Shaping a minibinder against a DUF2493 protein

A lone tyrosine stands among the arginines on one face of a DUF2493 domain-containing protein from Planctomycetales. The mostly helical site also offers a nonpolar stretch of alanine and isoleucines, along with a proline and a histidine.

The target sequence is: MKVLVCGSRGWTRKDLIFDQLQLLEGEVIVIHGAARGADTHAGEVAEELNFDVFACPADWKRYGRAAGIIRNRQMLDDYQPELVLAFVRNWGRSPGSRHTVDLALQRGLDVRVFDEAGPLEVEL

The starting design, a helical minibinder of 65 residues, is: SEFEDFLARLRPAMKAGGYSEQFIENILEERNKMSEAEFLLILKYVFENSGAEEALEIVRRVLEQ

Here is the predicted structure of the unmutated complex.
């Protein structure tokens, strides 16, 4: 099973990421964008759970401020994950994470979004 | 086509927003790797975060159709 993790660069609740990743069964591959916060914590949790990890840094030189959202689309294309998990501190102030979630929903993927209080309902 | 007309209007608006020619080329080439709907969504988020208001308005008008 391939799962993409995204979210806020200020995300600190590693325990909430652990809670979601530990529920996944079978051989798990975690894909993340190599940013600080949610991405880095997802990689650490995946290692603790003995899951495979792919870190996908953004091309800031080529795309500048667009690099993160272009990298997130490339991850969806290249890895075709079955699940997207987004961990955001503030949904209304997380345009990169909202873009990735909107794109994943548009593709019909299973998408689950969380803030520090728990699951969020998002709609396309 | 309507999409080519959209791109023709978008390029000058991106220049007015302060984007370099190379950045404009790099971003617009991404349209060949996805659907028009996905590309418009990328443009919306890019321009919302950079203050390129004319470019953003062009994208928003197309998305509202």
């Amino acid at each position: 099973m391939k799962v993409l993790v995204c979210g806020s660069r200020g995300w600190t609740r590693k325990d909430l990421i652990f809670d979601q990743l530990q529920l996944l069964e079978g051989e798990v591959i975690v894909i993340h964008g190599a940013a600080r916060g949610a991405d880095t914590h997802a990689g650490e949790v995946a290692e603790e759970l003995n899951f495979d990890v792919f870190a996908c840094p953004a091309d800031w030189k080529r795309y500048g401020r667009a690099a993160g959202i272009i990298r997130n689309r490339q991850m969806l294309d290249d890895y075709q994950p079955e699940l997207v998990l987004a961990f955001v501190r503030n949904w209304g102030r997380s345009p990169g994470s909202r873009h990735t979630v909107d794109l994943a929903l548009q593709r019909g993927l299973d998408v689950r979004v969380f803030d520090e209080a728990g699951p969020l309902e998002v709609e396309l | 086509s309507e999409f080519e007309d959209f791109l023709a209007r978008l390029r000058p608006a991106m220049k007015a927003g302060g984007y370099s020619e190379q950045f404009i080329e790099n971003i617009l080439e991404e349209r060949n790797k996805m659907s028009e709907a996905e590309f418009l969504l990328i443009l919306k988020y890019v321009f919302e975060n950079s203050g390129a208001e004319e470019a953003l308005e062009i994208v928003r008008r197309v998305l509202e159709q």

Nothing here was measured in the laboratory; both the structures and the outcomes are computed predictions.

At the start, the binder's second helix lies against target Arg62 and Tyr63, with binder Glu30 also reaching target Ile70 and Arg73. Its third helix covers target Ala66, Ile69, Pro95 and His99 and extends to Arg107. Each round makes one or more swaps in the working design, the best binder so far, and is judged against it.

With Ser50Ala, the swap in round one, predicted binding comes out about equal to that of the starting design. Serine and alanine alike only graze target Arg65 from the end of the third helix, so the hydroxyl seems to add little here. Ser50 stays.

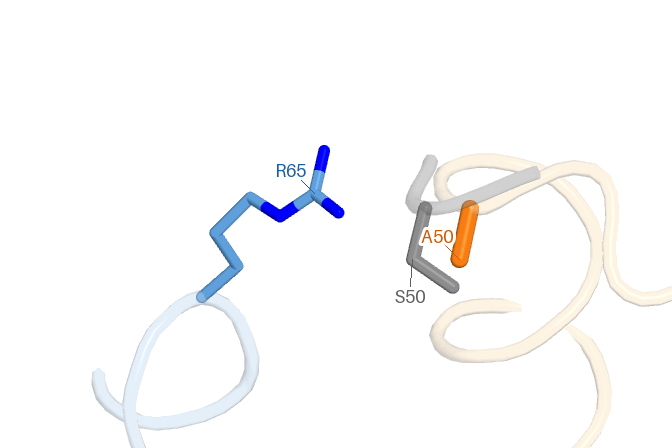
Ser50Ala beside target Arg65, with the old side chain in gray, the new one in orange and the target in blue. Dashes in these pictures mark polar contacts in a single prediction; the text goes by what most predictions agree on, which may be fewer bonds.

If I had to sum up round two's Asn26Tyr, Glu38Asp and Tyr45Ser, the prediction would be much worse. Binder Asn26 had hydrogen-bonded to the backbone of target Arg62, Glu38 had formed a salt bridge with target Arg107, and Tyr45 had rested on target Ile69, Pro95 and His99. The variant cannot be placed reliably on the target, and no single swap can be blamed.

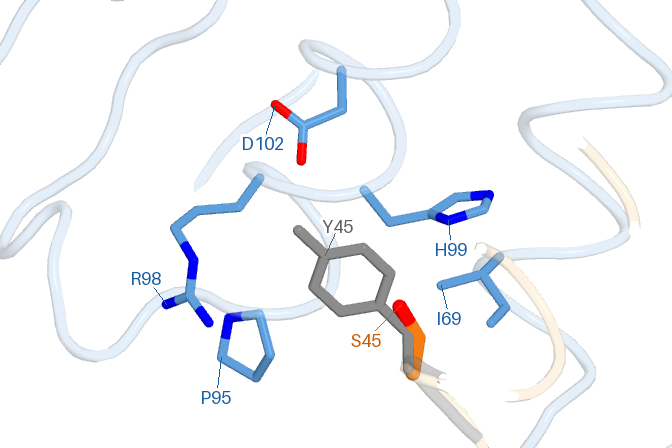
Tyr45Ser laid onto the earlier design's pose, near target Ile69, Pro95 and His99.

Here is my read on Val46Leu in round three: probably a gain in predicted affinity. Both side chains sit against target Ala66 from the third helix, but binder Ile42 now also reaches target Ile70. The longer leucine may settle the helix more snugly on this nonpolar patch. Leu46 enters the working design.

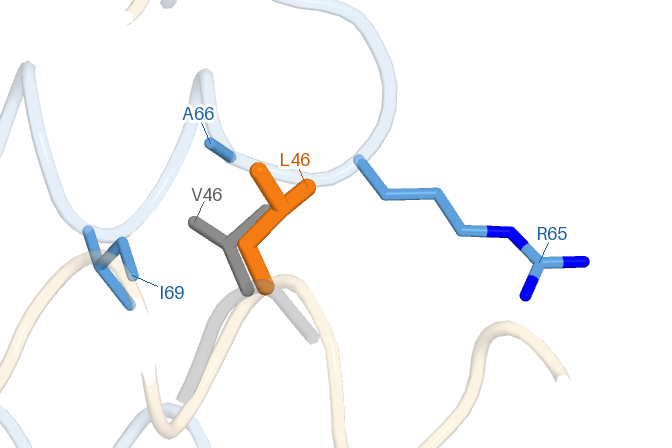
Val46Leu with target Arg65, Ala66 and Ile69.

For the Ser50Lys variant of round four, modelled binding probably deteriorates. Lysine, like serine, only brushes target Arg65, so the contacts do not explain the loss. Since alanine is tolerated, a positive charge near the arginine is a plausible cause. The swap is dropped.

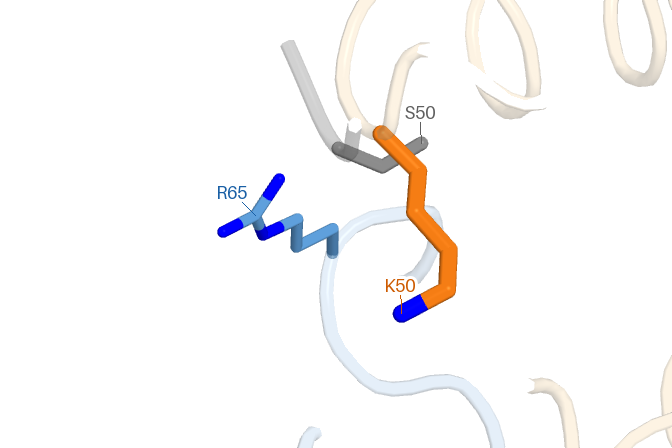
Ser50Lys next to target Arg65.

With Lys33Ala in round five, binding is predicted to be weaker than for the working design. The second-helix lysine only skims target Tyr63, Arg73 and Asp77, whereas alanine makes a backbone hydrogen bond to Arg73. The contacts leave the loss unexplained, though a distant attraction to Asp77 may matter. Lys33 stays.

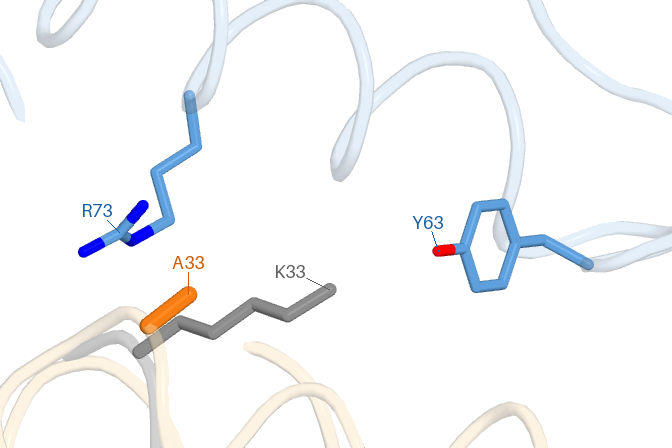
Lys33Ala with target Tyr63 and Arg73.

Summed up briefly, round six's Glu30Gln, Glu38Leu and Glu48Ile are computed to be far worse. Binder Glu30 and Glu38 had paired with target Arg73 and Arg107, while Glu48 had no lasting contact. No dependable complex emerges. Stripping acids from a face that meets so many arginines is a likely cause, though their separate shares are unknown.

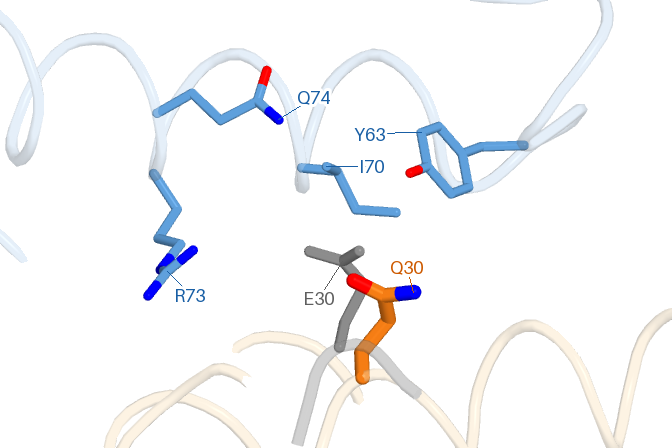
Glu30Gln among target Tyr63, Ile70, Arg73 and Gln74.

My read on Glu38Ser, Ile42Thr and Tyr45Glu in round seven is probably a large loss of predicted affinity. These third-helix swaps remove the partner of target Arg107 and put polar groups where the binder had covered target Ile69, Ile70, Pro95 and His99. The binder's placement becomes uncertain, perhaps because charge pairing and nonpolar cover go together.

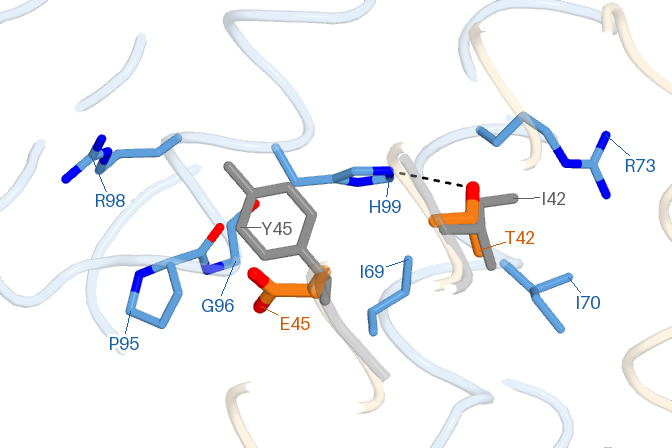
Tyr45Glu and Ile42Thr with target Ile69, Ile70, Pro95 and His99.

For round eight's variant, Ile27Val with Glu30Met and Tyr45Asn, modelled binding probably deteriorates sharply. Binder Ile27 had touched the target only lightly, but Glu30 had held target Tyr63 and Arg73, and Tyr45 had covered target Pro95 and His99. Both contact helices change at once, and no trustworthy arrangement is found. The working design still carries only Val46Leu.

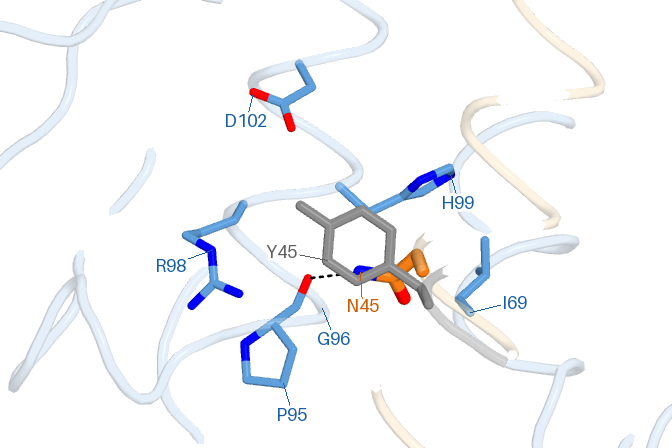
Tyr45Asn with target Ile69, Pro95, His99 and Asp102.

With Ile42Gln in round nine, predicted binding comes out far stronger. The third-helix isoleucine had lain against target Ile69, Ile70 and His99. Glutamine keeps the His99 contact and hydrogen-bonds to target Arg73, and its flexible chain, unbranched near the backbone, may better suit this border between nonpolar and charged surface.

The effects spread. Binder Gly17 gains a backbone hydrogen bond to target Arg65, and binder Phe23 reaches target Arg62 and Gly64. Meanwhile binder Asn26 loses its hydrogen bond to Arg62, and binder Tyr45 leaves Ile69. Gln42 is carried forward.

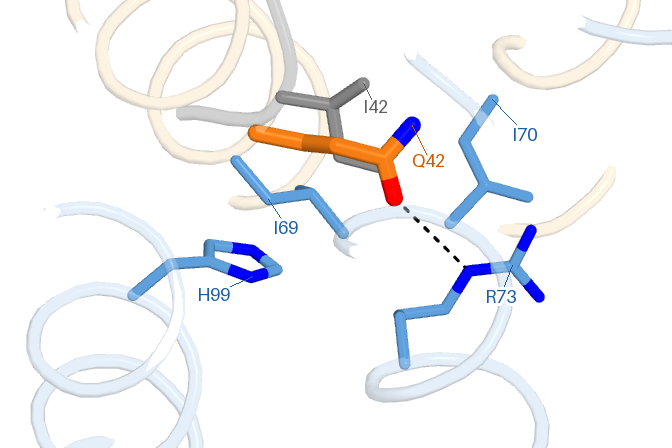
Ile42Gln among target Ile69, Ile70, Arg73 and His99.

In a word, the prediction for Ile27Val in round ten is worse. Isoleucine in the second helix now rests on target Ala66, which valine, a carbon shorter, scarcely reaches. Binder Phe23 shifts from target Arg62 and Gly64 to Ala66, binder Gln42 meets target Ile69, and binder Gly17 loses its bond to target Arg65. The lost bulk appears to unsettle its neighbours, and Ile27 stays.

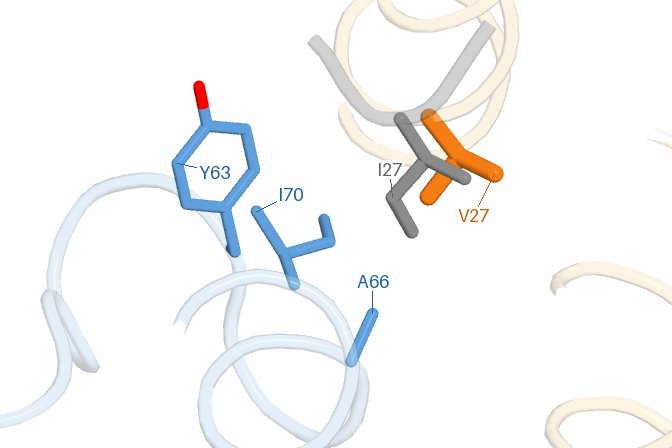
Ile27Val with target Tyr63, Ala66 and Ile70.

Here is my read on Gly17Asn in round eleven: probably no real difference in predicted affinity. The first-helix glycine's backbone hydrogen bond to target Arg65 gives way to a glancing contact, which suggests that this bond is dispensable. The working design keeps Gly17.

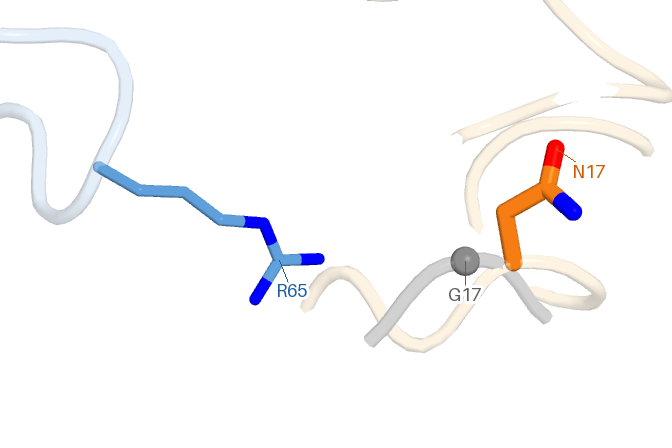
Gly17Asn beside target Arg65.

For the Glu30Lys variant of round twelve, binding is expected to deteriorate severely. The glutamate had hydrogen-bonded to target Tyr63, leaned on that ring and Ile70, and formed a salt bridge with Arg73. With lysine, the binder finds no convincing position. This swap isolates position 30, and the likely explanation is that attraction to the arginine turns into repulsion.

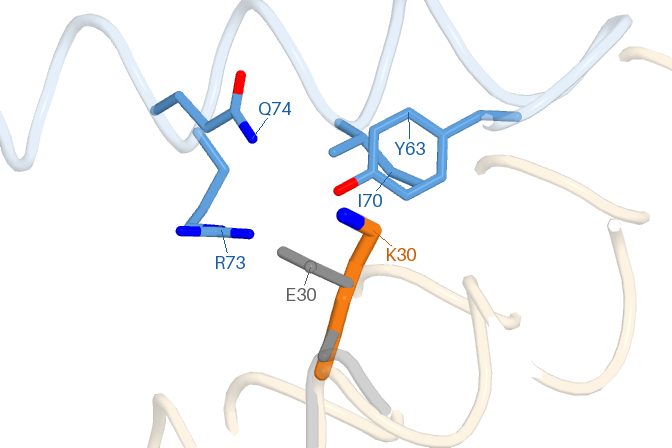
Glu30Lys laid onto the earlier design's pose, near target Tyr63, Ile70 and Arg73.

With Phe23Ile, Glu25Asp and Asn49Asp in round thirteen, computed binding comes out stronger. In the second helix, phenylalanine had spanned target Arg62, Tyr63 and Gly64, whereas isoleucine meets just Tyr63, and neither acid at position 25 keeps hold of the target. In the third, Asp49 retains the asparagine's contact with target Pro95 but not Ile69. Extra negative charge may suit this basic site, but no swap can be credited alone. All three join the working design.

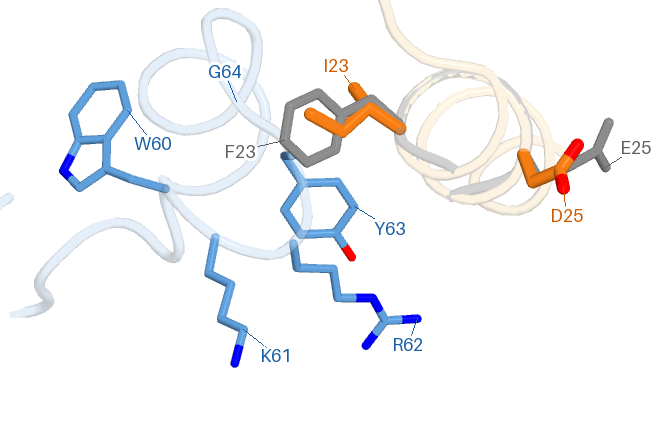
Phe23Ile and Glu25Asp with target Arg62, Tyr63 and Gly64.

If I had to sum up round fourteen's Tyr19Trp, Ile27Val and Ser50Ala in a word, the prediction would be neutral. In a binder loop, tryptophan settles on target Arg65 and Ala66, where tyrosine only grazed Arg65. Val27 loosens from Ala66, and Ala50 stays against Arg65 without the backbone hydrogen bond that Ser50 has by now acquired. Binder Glu29 loses its salt bridge to target Arg62, and binder Lys33 nears the like-charged target Arg73. Gains and losses may cancel, and nothing is kept.

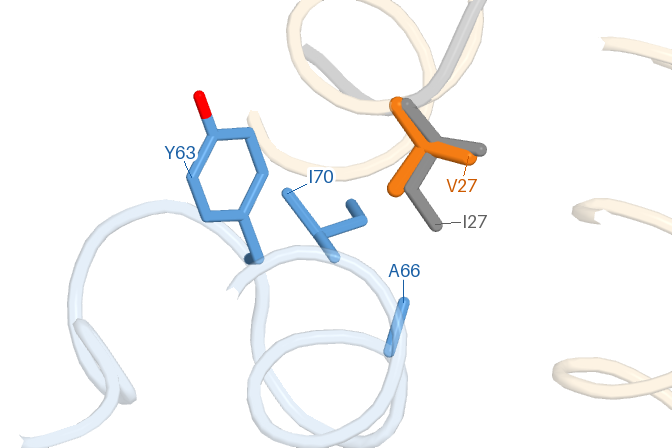
Ile27Val facing target Tyr63, Ala66 and Ile70.

My read on Gly17Lys, Ile27Pro and Leu41Lys in round fifteen is probably a steep fall in predicted affinity. Binder Gly17 had bonded to target Arg65, Ile27 had met target Ala66, and Leu41 had lain across target His99, Asp102 and Leu103. The variant has no reliable docking. Proline could disrupt the second helix and the lysines could repel the basic surface, but these effects cannot be separated.

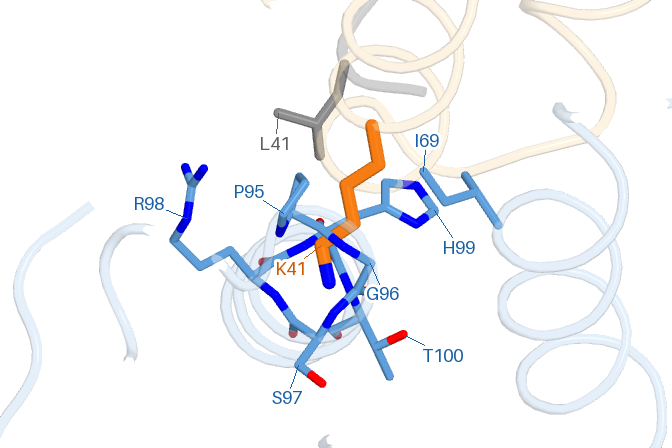
Leu41Lys laid onto the earlier design's pose, near target Pro95, Arg98 and His99.

For round sixteen's variant, Ile24Thr with Ile27Val and Arg61Lys, modelled binding probably persists unchanged. Binder positions 24 and 61, in the second and fourth helices, make no sustained contact before or after. Val27 again draws back from target Ala66, and binder Glu29 parts from target Arg62. The contacts do not show why valine is tolerated here but costly in round ten. None of the swaps is retained.

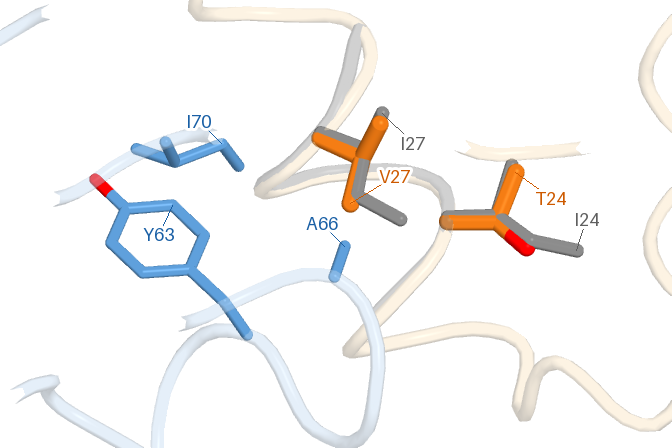
Ile27Val and Ile24Thr with target Tyr63, Ala66 and Ile70.

With Gln42Met, Ser50Ala and Ala52Val in round seventeen, predicted binding comes out about level. Methionine stays against target His99 but lacks the hydrogen bond to Arg73. Binder Ala50 loses the backbone bond to target Arg65, loop residue Val52 brushes that arginine, and binder Glu29 loses its pairing with target Arg62. Unless the other swaps compensate, glutamine's shape may matter more than its hydrogen bond. The working design stands.

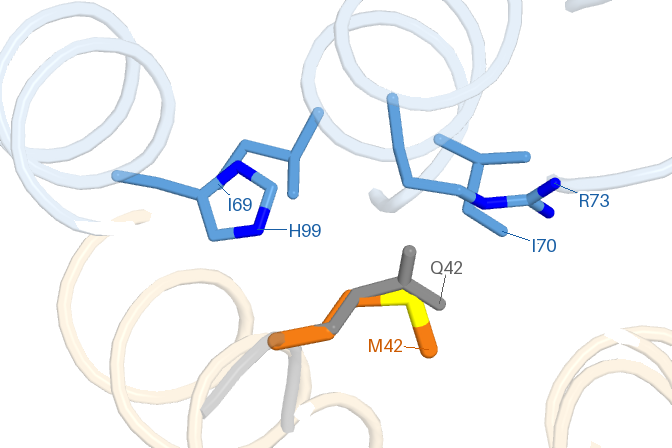
Gln42Met among target Ile69, Ile70, Arg73 and His99.

Put briefly, the prediction for Gln42Tyr in round eighteen is much worse. The ring lies on target Ile69 and Ile70, abandoning Arg73 and His99. Binder Glu30 loses its hold on target Tyr63, binder Glu29 separates from target Arg62, and binder Lys33 approaches target Arg73. A bulky, rigid ring here seems to displace the neighbouring helix, and Gln42 stays.

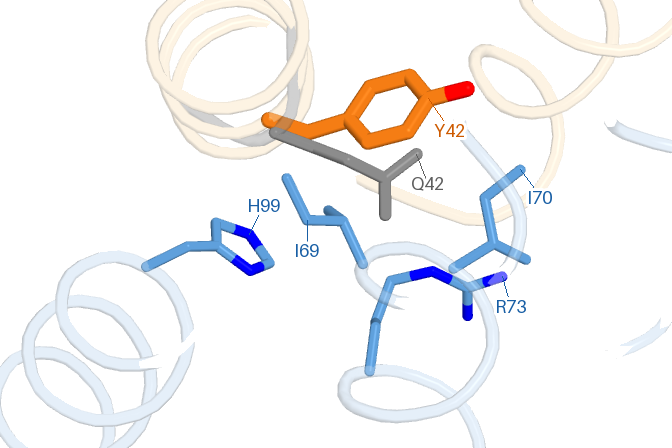
Gln42Tyr with target Ile69, Ile70, Arg73 and His99.

Here is my read on Ile27Val, Glu30Asp and Tyr45Asp in round nineteen: probably a large loss in computed affinity. Val27 slackens against target Ala66, and the shorter Asp30 keeps the salt bridge to target Arg73 but misses Tyr63 and Ile70. Binder Tyr45 had covered target Pro95, Arg98, His99 and Asp102, hydrogen-bonding to the last. Aspartate touches and hydrogen-bonds to His99 but brings its charge close to Asp102, while binder Leu41 lifts off the target. Lost packing and repulsion probably combine, and the swaps are discarded.

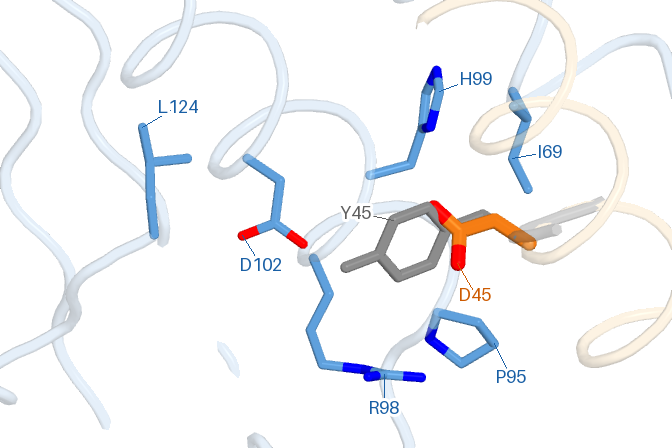
Tyr45Asp with target Pro95, Arg98, His99 and Asp102.

The best design overall is that of round thirteen, carrying Phe23Ile, Glu25Asp, Ile42Gln, Val46Leu and Asn49Asp. It is predicted to bind far better than the starting design, and its interface is modelled with confidence.

Its sequence is: SEFEDFLARLRPAMKAGGYSEQIIDNILEERNKMSEAEFLLQLKYLFEDSGAEEALEIVRRVLEQ

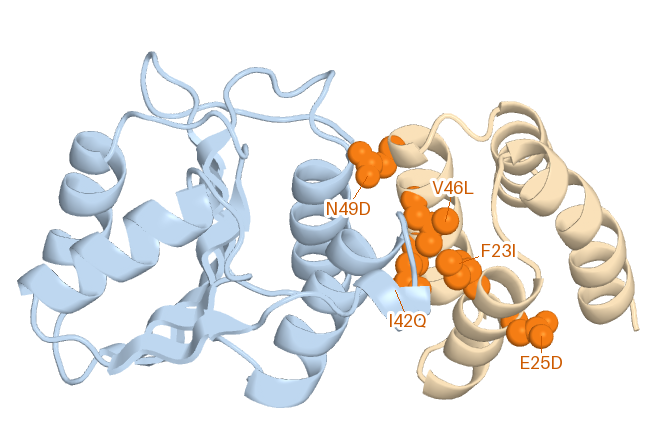
The whole final complex, with the target in pale blue, the binder in pale orange and the side chains that differ from the start as orange spheres.

The predictions favor a binder that meets this target's arginines with acids and covers the nonpolar surface between them. On the second helix, they favor glutamate at position 30, long enough to engage target Tyr63 as well as Arg73, and more tentatively isoleucine at 27 against target Ala66. On the third, they favor leucine at 46 over target Ala66 and Ile69, and a slender, flexible side chain at 42 beside target His99, with glutamine the best supported. Binder Glu38 paired with target Arg107, and Leu41 and Tyr45 around target His99, also look worth keeping, although they are only ever changed in combination with other swaps.

The predictions disfavor lysine at binder positions 30 and 50, tyrosine at 42 and alanine at 33. They also count against combinations that strip away the interface acids, replace Tyr45 with a smaller polar residue, or bring a helix proline and extra lysines to the contact face.